The binder, a nanobody, covers a surface of a phosphotransferase system protein from Eubacteriales that centres on a short, methionine-rich helix. A strand edge runs along one side of this greasy patch, and loops carrying polar and acidic groups border it.

Target sequence: MKKEIIKVELKNGLEATPAAMLVQVASTYDSKIYLQSEDGTVKVNAKSIMGMMSMGLLAGENVVVTAEGNDENAAVEGIAQYLSGKDPVK

Starting nanobody: QVQLVESGGGLVQAGGSLRLACIASGRTFSIRAMAWFRQAPGKEREFVAAIIASNGRIYYGESVKGRFTISRDNAKNTVYLQMNRLKPEDTAVYFCAALVLIPLSSGGYEGEDFWGQGTQVTVSS

All structures and outcomes here are computed rather than measured, with the effect of each swap inferred from how a model rates the predicted interface. Numbering runs sequentially along each chain and follows no antibody scheme. Target residues are always labelled as such, and all others belong to the binder.

At the outset, A35, F37, A97 and L99 surround target M50, while Y109 and G111 in CDR3 form backbone hydrogen bonds along the strand edge. Each variant is made from the running best and compared with it.

## Variant 1: R57A

R57, in CDR2, only grazes target G56. Cutting it back to alanine is predicted to be harmless, with no gain either. A57 has no lasting contact, and the arginine seems to contribute little in this setting. The starting design remains the running best.

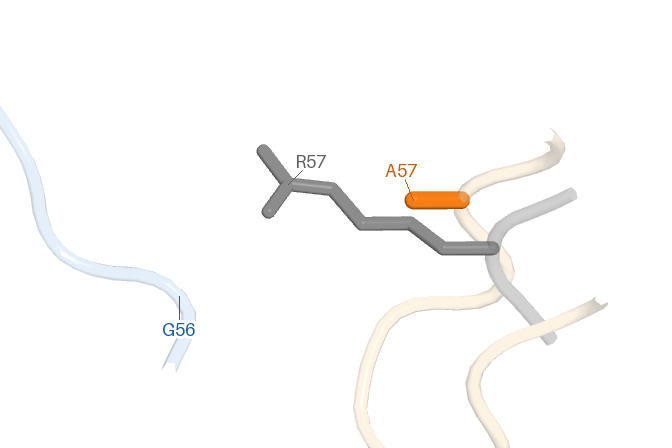
R57A near target G56, with the old side chain in gray, the new one in orange and target residues in blue. These views use one predicted model apiece and draw its polar contacts as dashes; the text follows the consensus of the predictions, so the two can differ.

## Variant 2: A97S

A97, in CDR3, lies against target M50. A swap to serine is predicted to leave binding about the same and is not kept. S97 scarcely reaches that methionine, and D113 loses contact with it too. The site apparently tolerates a small polar group without rewarding it.

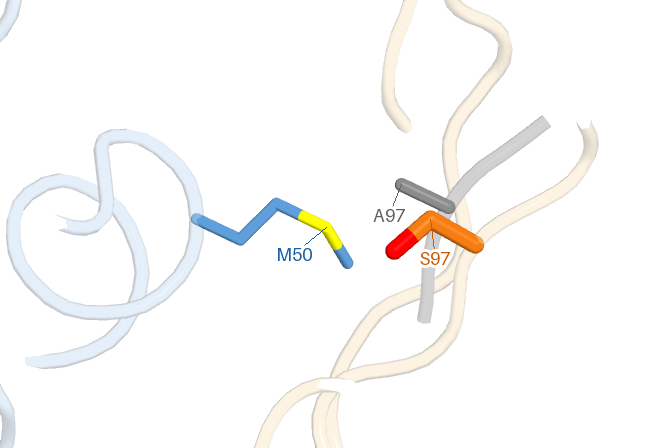
A97S beside target M50.

## Variant 3: Y59M

Y59, in CDR2, rests against target E15, A16 and M53. Methionine here is predicted to boost binding, giving a new running best. M59 keeps the same partners, while framework F47 shifts from target I49 to target A16. A flexible chain may fit this surface more closely than a rigid ring.

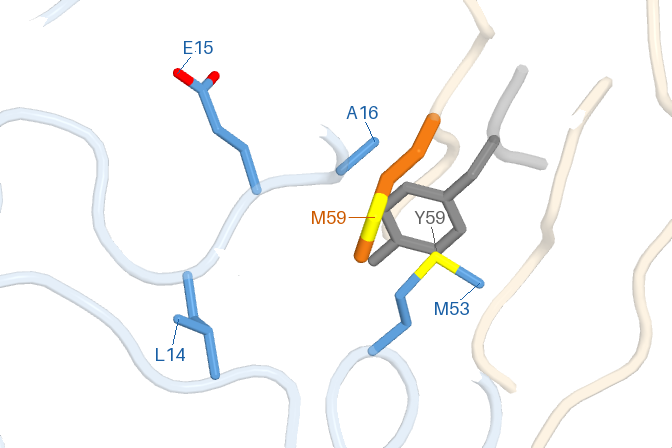
Y59M with target L14, E15, A16 and M53.

## Variant 4: S54R

The binder's S54, in CDR2, has no persistent partner. The swap to arginine is predicted to be helpful and is carried forward. R54 forms a salt bridge with target E61 and hydrogen bonds to the backbone of target M55 and G56. R32 and I52 also pack more extensively. Arginine's length and charge probably let it reach polar groups that serine cannot.

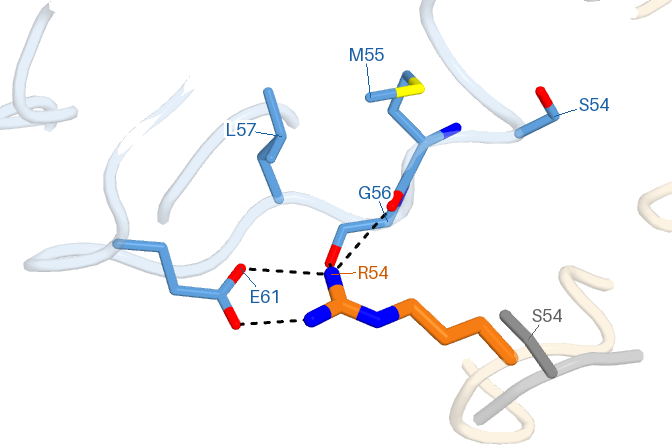
Binder swap S54R with target M55, G56 and E61.

## Variant 5: A50N

The binder's A50, in CDR2, sits against target M53. Asparagine is predicted to diminish binding sharply, so alanine stays. Although N50 hydrogen-bonds to the backbone of target M53, the packing just gained by R32 and I52 disappears. The larger, polar group likely crowds a snug spot.

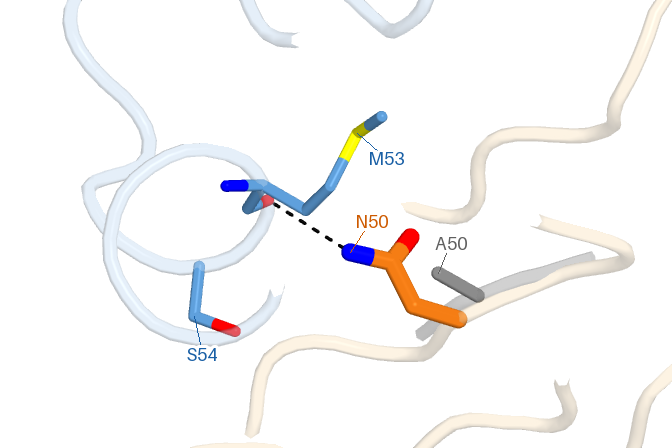
A50N with target M53 and S54.

## Variant 6: R32I and N55S

R32, in CDR1, contacts target V42 and S54 and hydrogen-bonds to the backbone of target S54 and M55. N55, in CDR2, bonds to the backbone of target G56. Together, swaps to isoleucine and serine are predicted to be very harmful and are dropped. I32 only brushes target S54, and S55 loses its hold. Lost backbone bonds are a plausible cause, though neither swap can be singled out.

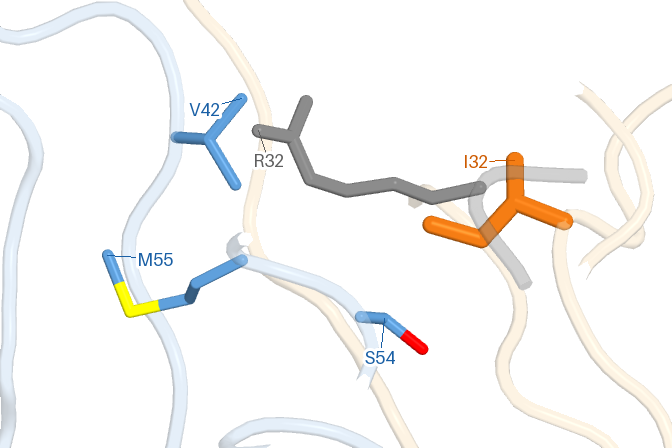
R32I with target V42, S54 and M55.

## Variant 7: R57K

In the running best, R57 now lies against target E15, forms a salt bridge with it and hydrogen-bonds to the backbone of target N12. Lysine is predicted to diminish binding and is set aside. K57 hardly meets either residue, suggesting that charge alone cannot replace arginine's branched tip. The harmless R57A came before these contacts formed, so this position's value seems to depend on its surroundings.

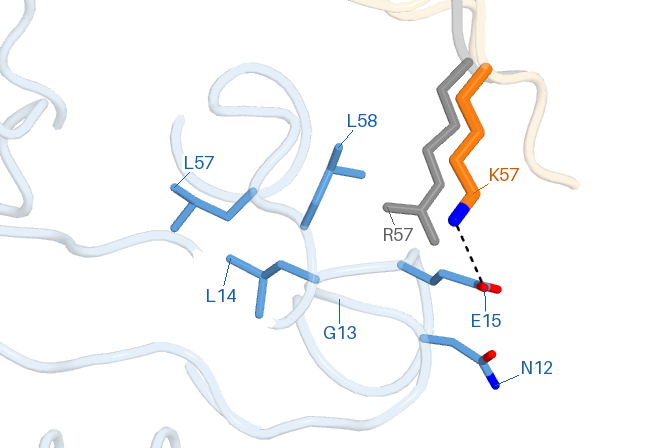
R57K near target N12 and E15.

## Variant 8: L101V

L101, in CDR3, touches target V42. Shortening it to valine is predicted to diminish binding greatly, and leucine is retained. V101 still reaches target V42, but R32 loses its contacts with target V42 and S54, despite a new bond from E110 to target Y34. Leucine may help hold the neighbouring arginine in place.

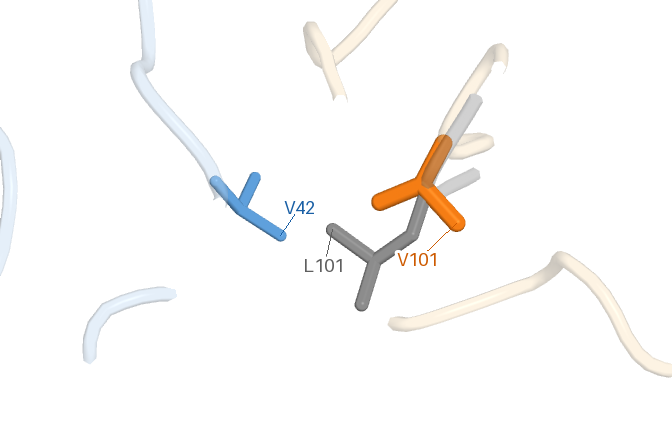
L101V beside target V42.

## Variant 9: E110V

E110, in CDR3, leans against target K43. Valine is predicted to be harmless but no improvement, so the running best stands. V110 keeps the contact, which suggests that the negative charge matters little here.

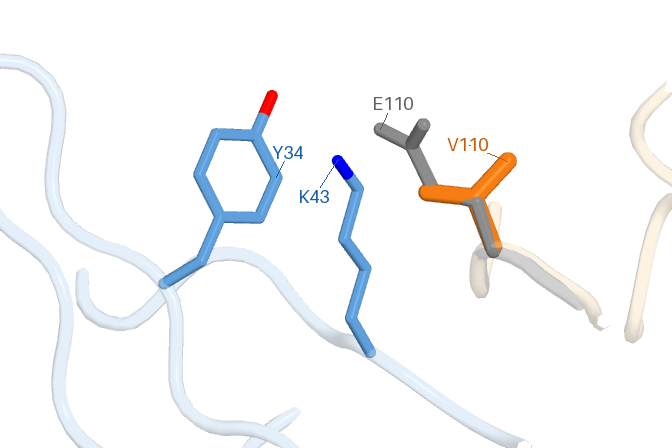
E110V with target Y34 and K43.

## Variant 10: A33G and D113E

A33, in CDR1, contacts target S54, and D113, in CDR3, hydrogen-bonds to target S48. The double swap to glycine and glutamate is predicted to boost binding and becomes the running best. G33 makes only glancing contacts. E113 keeps the bond to target S48, adds bonds to the backbone of target I49 and M50, and lies against the latter. Backbone amides at the start of a helix suit a carboxylate, but this variant alone cannot apportion the credit.

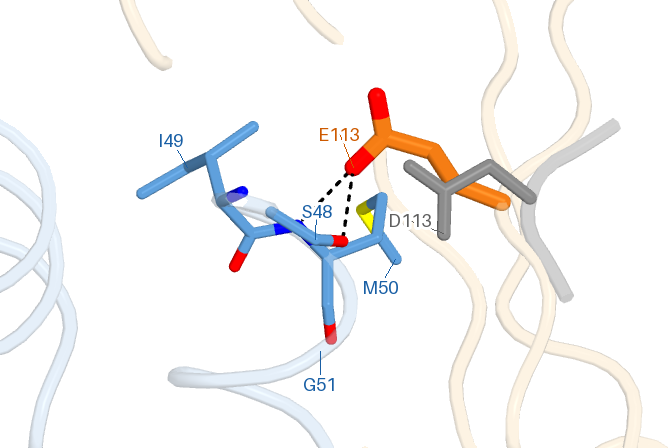
D113E with target S48, I49, M50 and G51.

## Variant 11: E113H

E113, with its hydrogen bonds to target S48, I49 and M50, is swapped for histidine. This is predicted to be very harmful, and glutamate stays. No reliable binding arrangement emerges, so new contacts cannot be described. A ring without negative charge presumably caps the helix poorly.

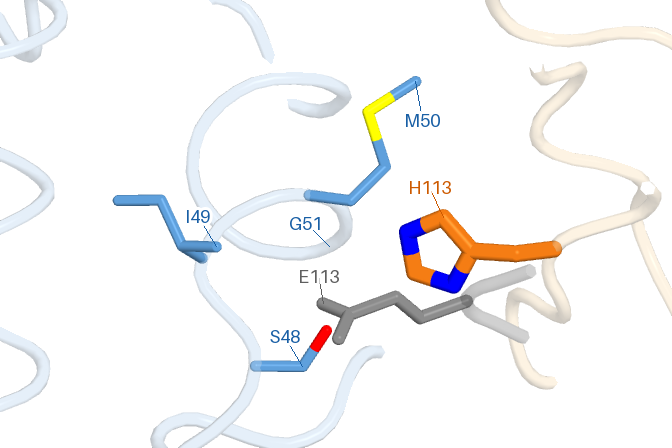
E113H near target S48, I49 and M50.

## Variant 12: Y109F and E113I

Y109 pairs its backbone with target T41 and K43, while E113 caps the target helix. Swapping them for phenylalanine and isoleucine is predicted to diminish binding severely, and neither is kept. The model cannot place this binder with confidence. Isoleucine's side chain accepts no hydrogen bonds, a likely liability, but the effect of Y109F alone is unknown.

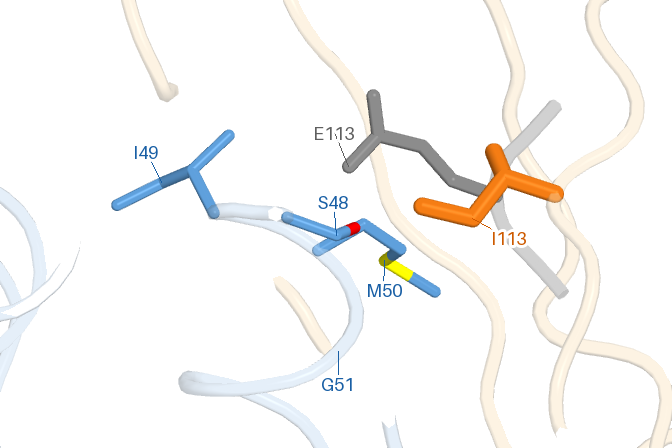
E113I near target S48, I49 and M50.

## Variant 13: E113D

The helix-capping E113 returns to aspartate while G33 remains. The swap is predicted to be very harmful and is discarded. D113 holds target S48 but no longer reaches target I49 or M50. With the charge unchanged, glutamate's extra methylene appears decisive alongside G33, which points to D113E as the useful half of the earlier pair.

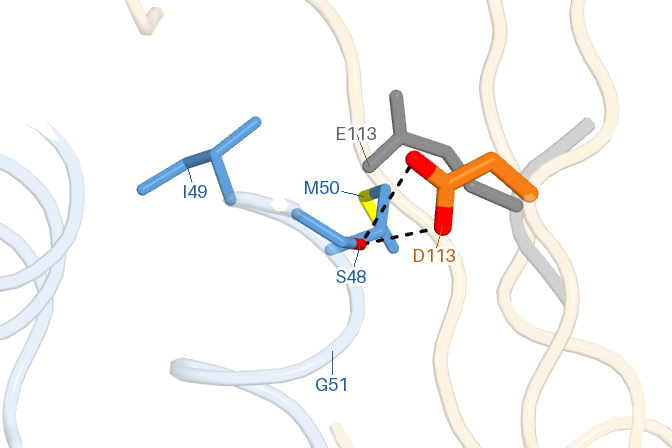
E113D with target S48, I49 and M50.

## Variant 14: Y109I

Y109, bonded through its backbone to target T41 and K43, is swapped alone for isoleucine. Binding is predicted to diminish greatly, so tyrosine stays. I109 keeps the bond to target K43 but loses the one to target T41. The branched side chain may alter the loop shape that this pairing requires.

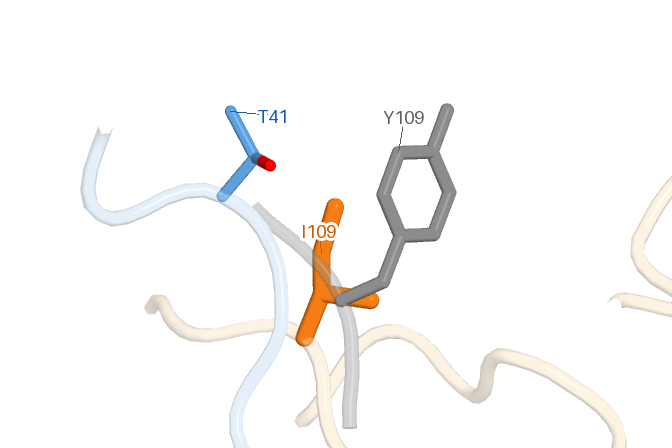
Y109I beside target T41.

## Variant 15: R32Y and A97K

R32 bonds to the backbone of target S54 and M55, and A97 adjoins target M50. Tyrosine and lysine in their places are predicted to be very harmful and are not adopted. The modelled complex is too uncertain to yield contacts. Either the loss of arginine's bonds or a bulky charge beside the methionine could be responsible.

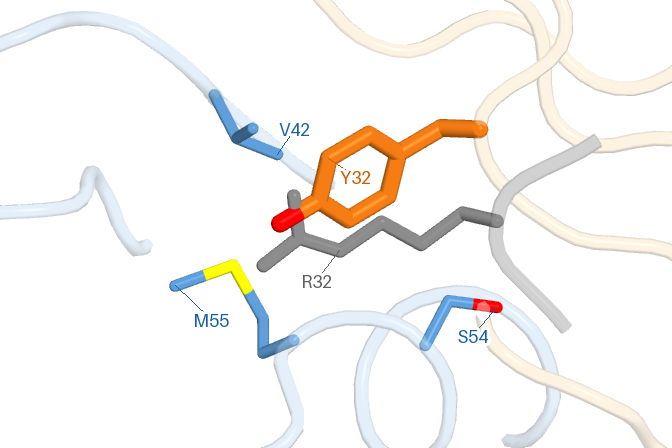
R32Y near target V42, S54 and M55.

## Variant 16: R57H and E113G

R57 engages target N12 and E15, and E113 holds the start of the target helix. Swaps to histidine and glycine are together predicted to diminish binding drastically, leaving the running best unchanged. The binder finds no dependable placement. Both swaps remove long, charged side chains, and each may contribute.

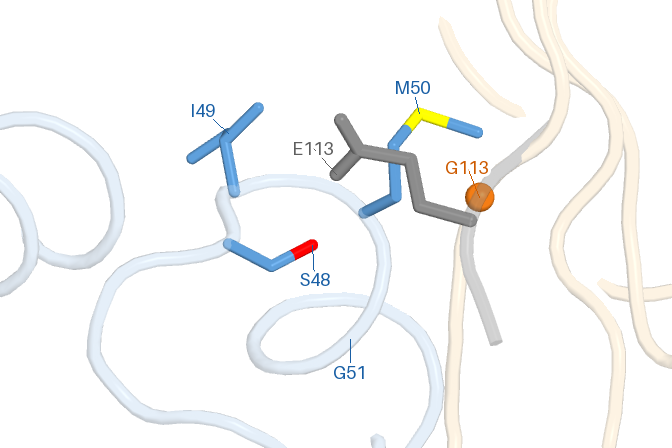
E113G near target S48, I49 and M50.

## Variant 17: R32L and G111A

R32 bonds to the backbone of target S54 and M55, and G111 to that of target K43. Leucine and alanine here are predicted to be very harmful, and both are dropped. The new residues only skim the target, L101 leaves target V42, and Y109 loses its bond to target T41. Both the helix end and the strand edge seem to loosen, though the two swaps' effects cannot be separated.

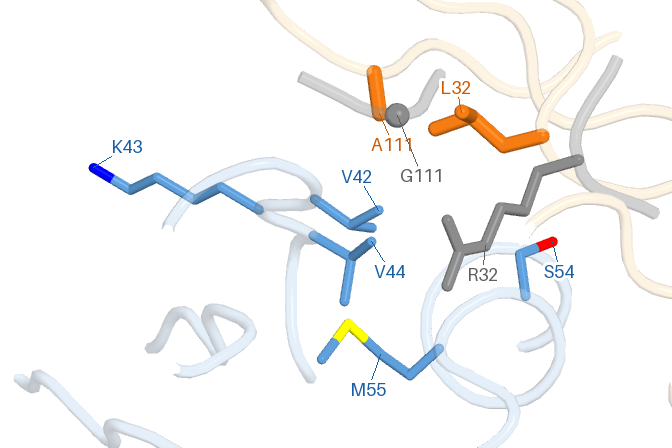
R32L and G111A with target V42, K43, S54 and M55.

## The final design and what the predictions favor

The overall best is variant 10, which carries A33G, S54R, Y59M and D113E. It has a confidently modelled interface and is predicted to bind far better than the starting nanobody.

Final nanobody: QVQLVESGGGLVQAGGSLRLACIASGRTFSIRGMAWFRQAPGKEREFVAAIIARNGRIMYGESVKGRFTISRDNAKNTVYLQMNRLKPEDTAVYFCAALVLIPLSSGGYEGEEFWGQGTQVTVSS

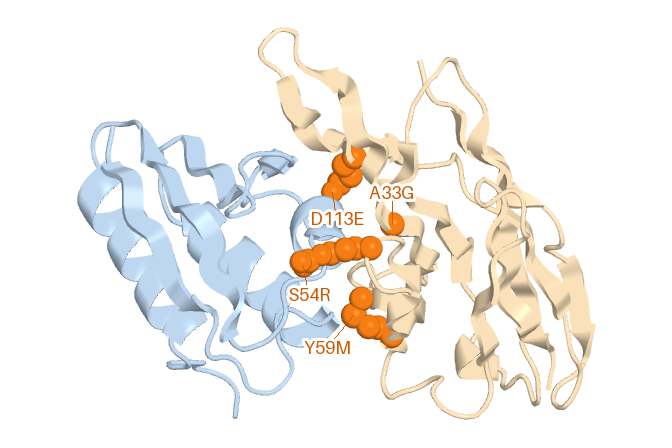
The whole final complex, with the target in pale blue, the binder in pale orange and side chains that differ from the start as orange spheres.

The predictions favor a nonpolar cradle for target I49, M50 and M53, built from A35, F37, F47, M59, A97 and L99, with a small residue at binder position 50. Around it they favor long, charged side chains that reach the target's backbone: E113 at the start of the helix, R32 at its far end, R54 toward target G56 and E61, and R57 toward target N12 and E15. The case for R32 is less direct, since it was only ever swapped alongside another residue.

Along the strand edge, they favor keeping Y109 and G111 for backbone pairing and L101 against target V42, while position 110 accepts either glutamate or valine. They disfavor a bulkier polar group at position 50, a shorter or uncharged residue at 113, and even conservative swaps such as R57K and L101V that keep the chemistry but change the reach.